Designing a nanobody against a hexapeptide-repeat transferase

The target is the transferase hexapeptide (six repeat-containing protein) from Desulfopila aestuarii.

Target sequence: MADVEVRGAVIGLRSVIGAGTTINDSVLMGNDYYGTENNDGKRIPPGIGRNCHIEKAIIDKNVSIGDNCYVSPEGKTDGDFSLFCIRDGVIVIPKGTIIAAGTTL

Starting nanobody, numbered sequentially along the chain: EVQLVESGGGLVQPGGSLRLSCTASGMTSSNNLMGWYRQAPGNQRELAATILGGGSTDYADSVKGRFTISRDKNTVYLQMNSLKPEDTAVYYCHLLELSARLGLQQYWGQGTQVTVSS

Computed backbone of the complex, before any changes:
Amino acid sequence: MADVEVRGAVIGLRSVIGAGTTINDSVLMGNDYYGTENNDGKRIPPGIGRNCHIEKAIIDKNVSIGDNCYVSPEGKTDGDFSLFCIRDGVIVIPKGTIIAAGTTL
Amino acid sequence: EVQLVESGGGLVQPGGSLRLSCTASGMTSSNNLMGWYRQAPGNQRELAATILGGGSTDYADSVKGRFTISRDKNTVYLQMNSLKPEDTAVYYCHLLELSARLGLQQYWGQGTQVTVSS
């Protein structure tokens, strides 16, 4: 977790968080594994990439978020979206979701 | 005010079972996580099990397969089977609430003693 900035967050078991990432007002459920699981001979790390910004979020187990992602409920109303939902102003990312690098939610 | 009321601790022989319960009152957010932490004498408090409001669970490796966390709205349960002397600890109910306005808020119960001894 070197160079990770965390404010008002709880980080669950076996979490992997890339350098330069900021996490505010969020809950990370963590992972069943330490982010080194190969599913088909490739490295697909569950966890959060480098240089991300995450706020007001509940990130369920085994979520993969690539580098340079922005996760926030800002500018959205409550409801269901394809990769997440927003409940009472909190963005909730379901178990096992994969968010490609460079995504702004 | 949020209050957490725990019950179910006690003395049990190795191999035995106990069921802990904790009821939260005064909760203000549907975005919340409940769980159980434990602390043995001389050790730091450590997570045993957690459950998200949507049902996802997680367990410390030391209890996986033996403990089962479950939840009915604002009451959380920990079913502890195949108990070992190493499970001896004070078990604390834990609540996390997350809201857009107030951010993350934590609450702890008073703790209930579990002793596994012959």

All structures here are computer models, and the binding outcomes are predicted from them rather than measured.

1. Problem: The starting nanobody is the first template. Its Asp58 forms salt bridges with target Arg14 and Lys61, Leu98 touches target Asp25 and Val90, and Leu104 covers target Gly8 to Val10. What do D58L, L98F and L104V do? Solution: The candidate scores far below the template. It has no reliable docked position, so contacts cannot show which mutation is responsible.

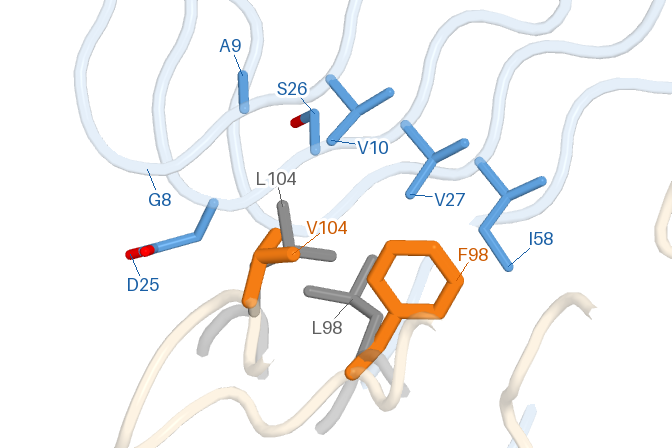
L104V and L98F on the template's pose near target Val10 and Asp25, with old side chains gray, new ones orange and target residues blue. Each close-up shows one of several predicted models, with close polar atoms joined by dashes; a bond that most other predictions lack is treated as absent in the text.

2. Problem: In the binder's CDR2 loop, Leu52 rests against target Met29, Ile58 and Asp60, Ser56 hydrogen-bonds to that aspartate, and Asp58 holds its salt bridges. How do L52D, S56A and D58Y fare? Solution: They are predicted to destabilize the complex greatly. The pose is uncertain, but placing a carboxylate beside target Asp60 while removing a hydrogen-bonding hydroxyl is plausibly costly.

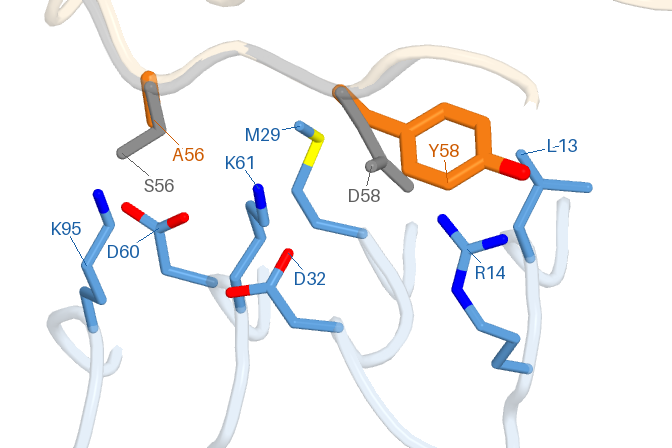
D58Y and S56A on the template's pose near target Arg14, Asp60 and Lys61.

3. Problem: In CDR3, Leu96 contacts target Val10, while Ser99 only grazes target Val90. What follows from L96R and S99W? Solution: A much weaker binder is expected. No dependable pose emerges, though charged arginine may suit the nonpolar valine poorly, and tryptophan may lack room.

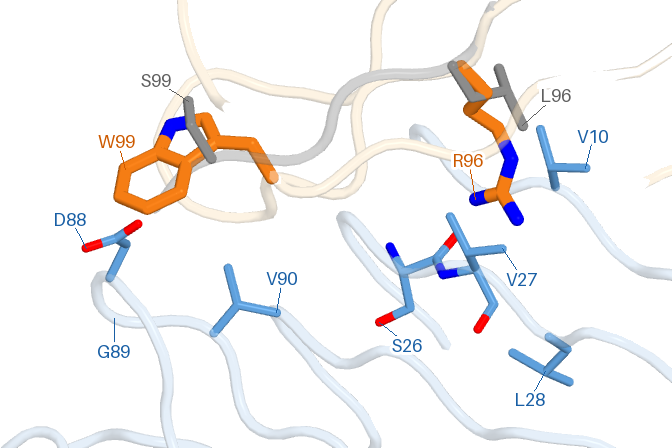
L96R and S99W on the template's pose near target Val10 and Val90.

4. Problem: Ser30 in CDR1 hydrogen-bonds to target Asp88, and the backbone of Thr57 bonds to target Lys61. What about S30R and T57D? Solution: This candidate scores above the template and replaces it. Arg30 forms a salt bridge with target Asp88, Asp57 keeps the backbone bond, and Leu96 gains contact with target Val27. The new charge pair may outweigh repulsion from nearby target Arg87, although neither mutation is tested alone.

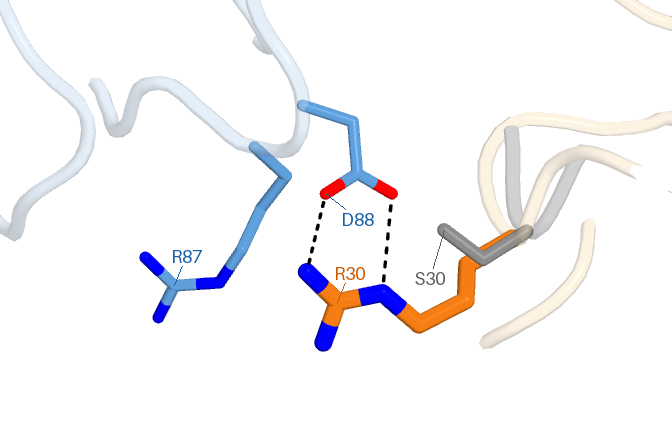
S30R beside target Arg87 and Asp88.

5. Problem: Ser56 hydrogen-bonds to target Asp60, and Leu96 lies against target Val10 and Val27. How does the binder respond to S56R and L96F? Solution: It is expected to be a far weaker binder. It cannot be placed reliably, perhaps because one or both larger side chains crowd the interface.

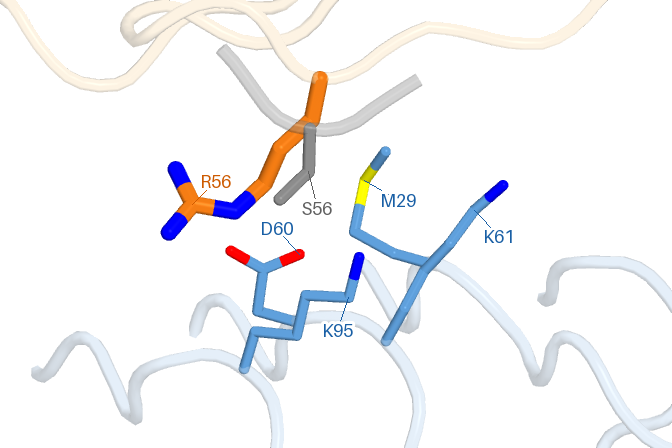
S56R near target Asp60 and Lys61.

6. Problem: Arg30 pairs with target Asp88, while Asn31 touches target Ile58 and Val90 and hydrogen-bonds to the backbone of target Arg87. What do R30N and N31F change? Solution: The pair is predicted to destabilize the complex severely. Asn30 offers a hydrogen bond in place of the salt bridge, and Phe31 extends to target Val92 but loses the backbone bond. Extra packing apparently cannot repay these polar losses.

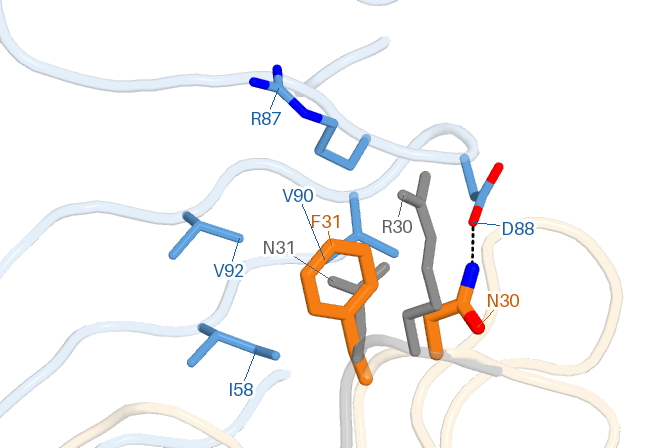
N31F and R30N near target Arg87, Asp88 and Val92.

7. Problem: Leu52 contacts target Met29 and Ile58, Tyr59 brushes target Leu13 and Arg14, and Leu104 meets target Gly8 and Ala9. Where do L52K, Y59L and L104M lead? Solution: The candidate scores far below the template. Lys52 gains a salt bridge to target Asp60 but leaves target Ile58, Leu59 remains peripheral, and Met104 adds target Val10. Burying a charge beside target Met29 may cost more than the bridge returns.

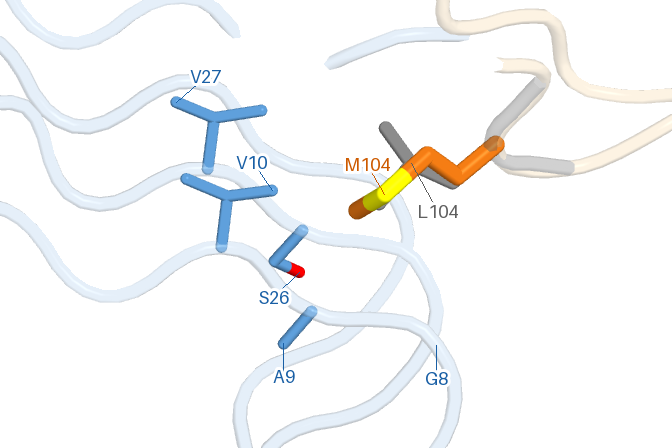
L104M beside target Gly8, Ala9 and Val10.

8. Problem: Ser56 bonds to target Asp60, Tyr59 sits at the rim, and Leu98 touches target Asp25, Ala57 and Val90. What results from S56T, Y59H and L98M? Solution: The candidate scores about level with the template, which stays. Thr56 retains the hydrogen bond, and His59 remains marginal. Met98 shifts toward target Val27, Lys56 and Ile58, and neighboring CDR3 residues trade contacts. Gains and losses seem to cancel.

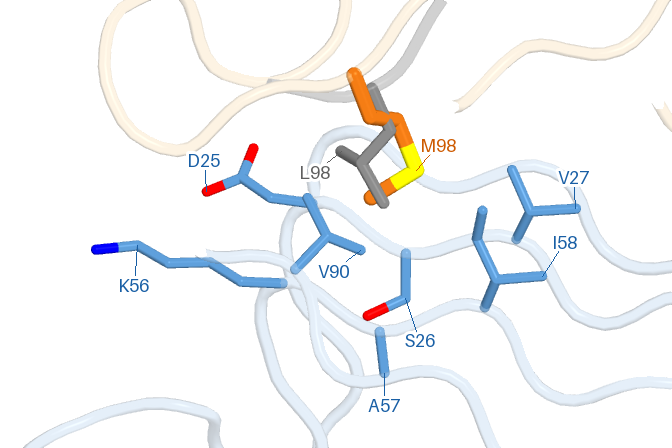
L98M among target Val27, Lys56, Ile58 and Val90.

9. Problem: Leu52 leans on target Met29 and Ile58, and Asp57 bonds through its backbone to target Lys61. How do L52V and D57I compare? Solution: The expected result is a much weaker binder. Val52 reaches only target Met29, while Ile57 keeps the backbone bond. Reduced bulk and lost charge may contribute, but these modest contact changes do not explain so large a drop.

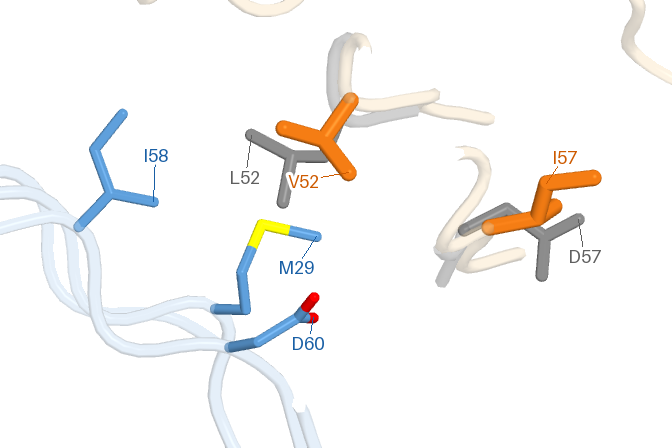
L52V and D57I near target Met29, Ile58 and Asp60.

10. Problem: Asn31 hydrogen-bonds to the backbone of target Arg87, and Ser56 to target Asp60. What happens with N31I and S56Y? Solution: Severe destabilization of the complex is predicted. There is no trustworthy pose, but both sites plausibly prefer compact polar side chains.

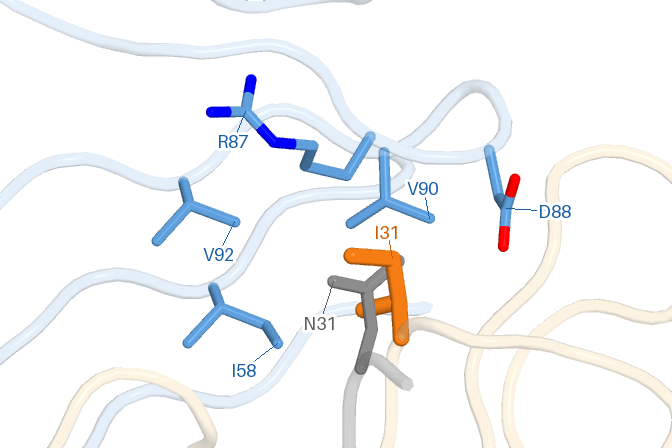
N31I near target Ile58, Arg87 and Val90.

11. Problem: Asp58 pairs with target Arg14 and Lys61, Leu98 contacts target Asp25, Ala57 and Val90, and Gln106 skims target Val10. What do D58K, L98N and Q106W bring? Solution: The candidate scores far below the template. Its placement is unresolved. Lysine could repel the target's positive residues, and asparagine could sacrifice nonpolar packing.

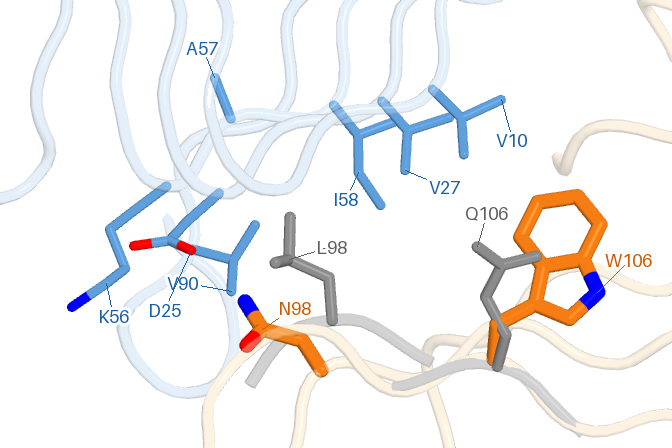
L98N and Q106W on the template's pose near target Val10, Asp25 and Val90.

12. Problem: Leu52 touches target Met29 and Ile58, and the salt-bridged Asp58 lies near target Asp32. Ala100 meets target Gly89 and bonds through its backbone to target Lys56. How do L52I, D58M and A100P perform? Solution: They are predicted to stabilize the complex, and the candidate becomes the template. Ile52 keeps only target Met29, Met58 spreads over target Met29 to Asp32 and Lys61, and Pro100 covers target Asp88 to Val90. Binder Asp57 now forms a salt bridge with target Lys61, while binder Tyr59 and Lys64 gain hydrogen bonds. Broader packing and relief of charge repulsion probably offset the lost bridges.

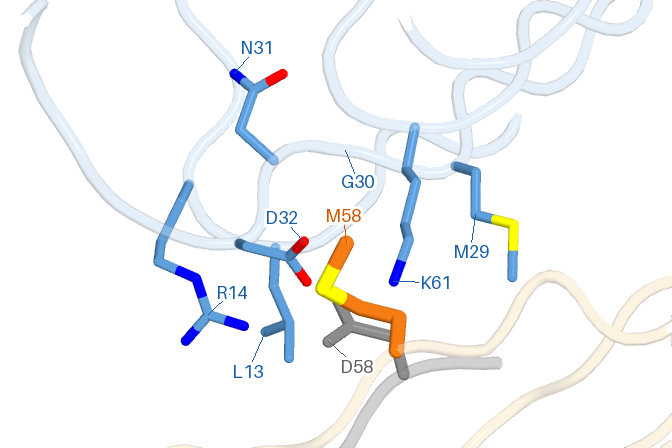
D58M near target Arg14, Met29, Asp32 and Lys61.

13. Problem: Leu33 touches target Val27, while Leu102 has no lasting target contact. What is the effect of L33I and L102A? Solution: Predicted binding is essentially unchanged, so the template stays. Ile33 keeps its contact and adds target Met29, and Ala102 remains unengaged. A conservative swap and a mutation away from the interface apparently disturb little.

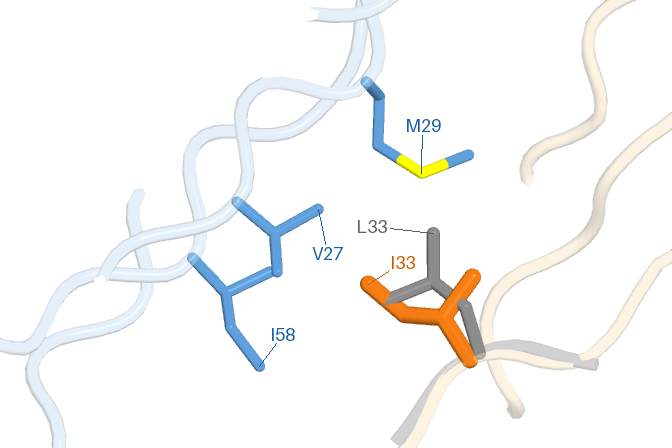
L33I beside target Val27 and Met29.

14. Problem: Asn31 rests on target Ile58 and Val90 and hydrogen-bonds to both backbone and side chain of target Arg87. Binder Gly53 makes no consistent contact. What comes of N31L and G53S? Solution: This candidate is expected to be a far weaker binder. Leu31 touches target Arg87 and Val90 without hydrogen bonds, and Ser53 finds no steady partner. All three replacements of Asn31 point to the value of its amide, though each has a companion mutation.

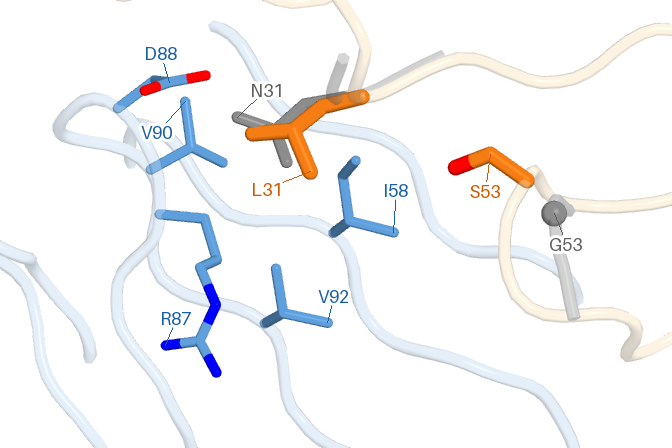
N31L and G53S with target Ile58, Arg87 and Val90.

15. Problem: Thr50 scarcely reaches target Met29, while Ile52 sits against it. What do T50N and I52L do? Solution: A stronger binder is expected, and it becomes the template. Asn50 now contacts target Met29, and Leu52 spans target Met29, Ile58 and Asp60. Fuller CDR2 packing may outweigh the contacts that binder Leu33, Leu96 and Leu104 lose with target Val27.

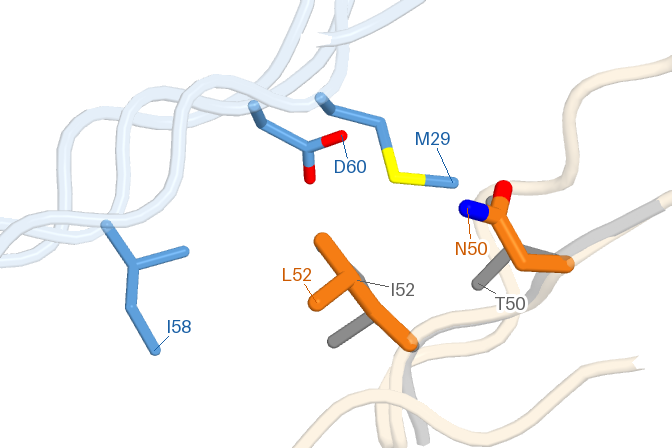
I52L and T50N beside target Met29, Ile58 and Asp60.

16. Problem: Met58 covers target Leu13, Met29 to Asp32 and Lys61, and Pro100 lies along target Asp88 to Val90. How do M58D and P100A fare? Solution: The candidate scores below the template. Asp58 regains its salt bridges but again approaches target Asp32, Ala100 trades packing for its backbone bond, and binder Asp57 loses its salt bridge. This supports Met58 and Pro100 as a pair, without separating their contributions.

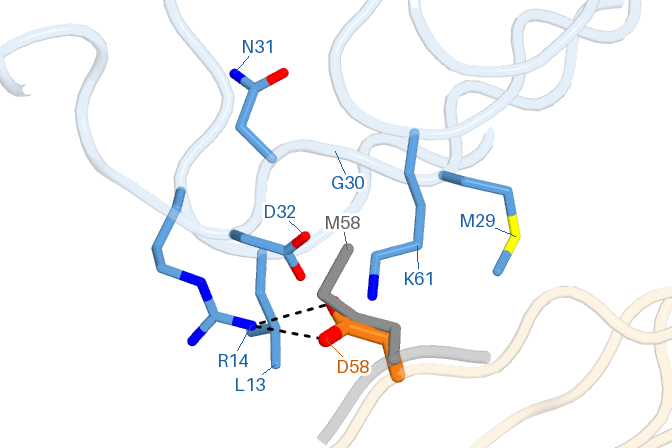
M58D near target Arg14, Asp32 and Lys61.

The best design is candidate 15, which carries S30R, T50N, T57D, D58M and A100P and is expected to be a much stronger binder than the starting nanobody.

Final sequence: EVQLVESGGGLVQPGGSLRLSCTASGMTSRNNLMGWYRQAPGNQRELAANILGGGSDMYADSVKGRFTISRDKNTVYLQMNSLKPEDTAVYYCHLLELSPRLGLQQYWGQGTQVTVSS

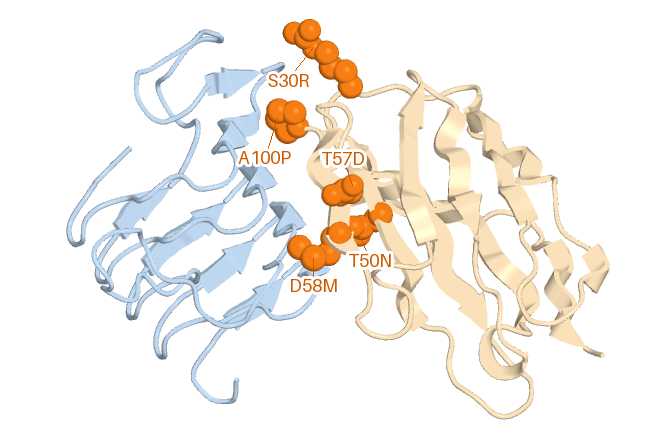
The final complex, with the target pale blue, the binder pale orange and side chains that differ from the start as orange spheres.

For this target, the predictions favor precise polar contacts around a nonpolar center. In CDR1, that means a positive Arg30 facing target Asp88 and the amide of Asn31 bonding to target Arg87. In CDR2, they favor Asn50, Leu52 and Met58 around target Met29, a small hydroxyl side chain at 56 for target Asp60, and an acidic Asp57 for target Lys61. In CDR3, they favor moderately sized nonpolar residues, with Leu96 and Leu104 over target Val10, and Leu98 and Pro100 over target Val90.

The modeled results argue against hydrophobic replacements for binder Asn31, charges at 52, and bulky residues at 56 or 96. Because every candidate combines mutations, these preferences at single positions remain inferences.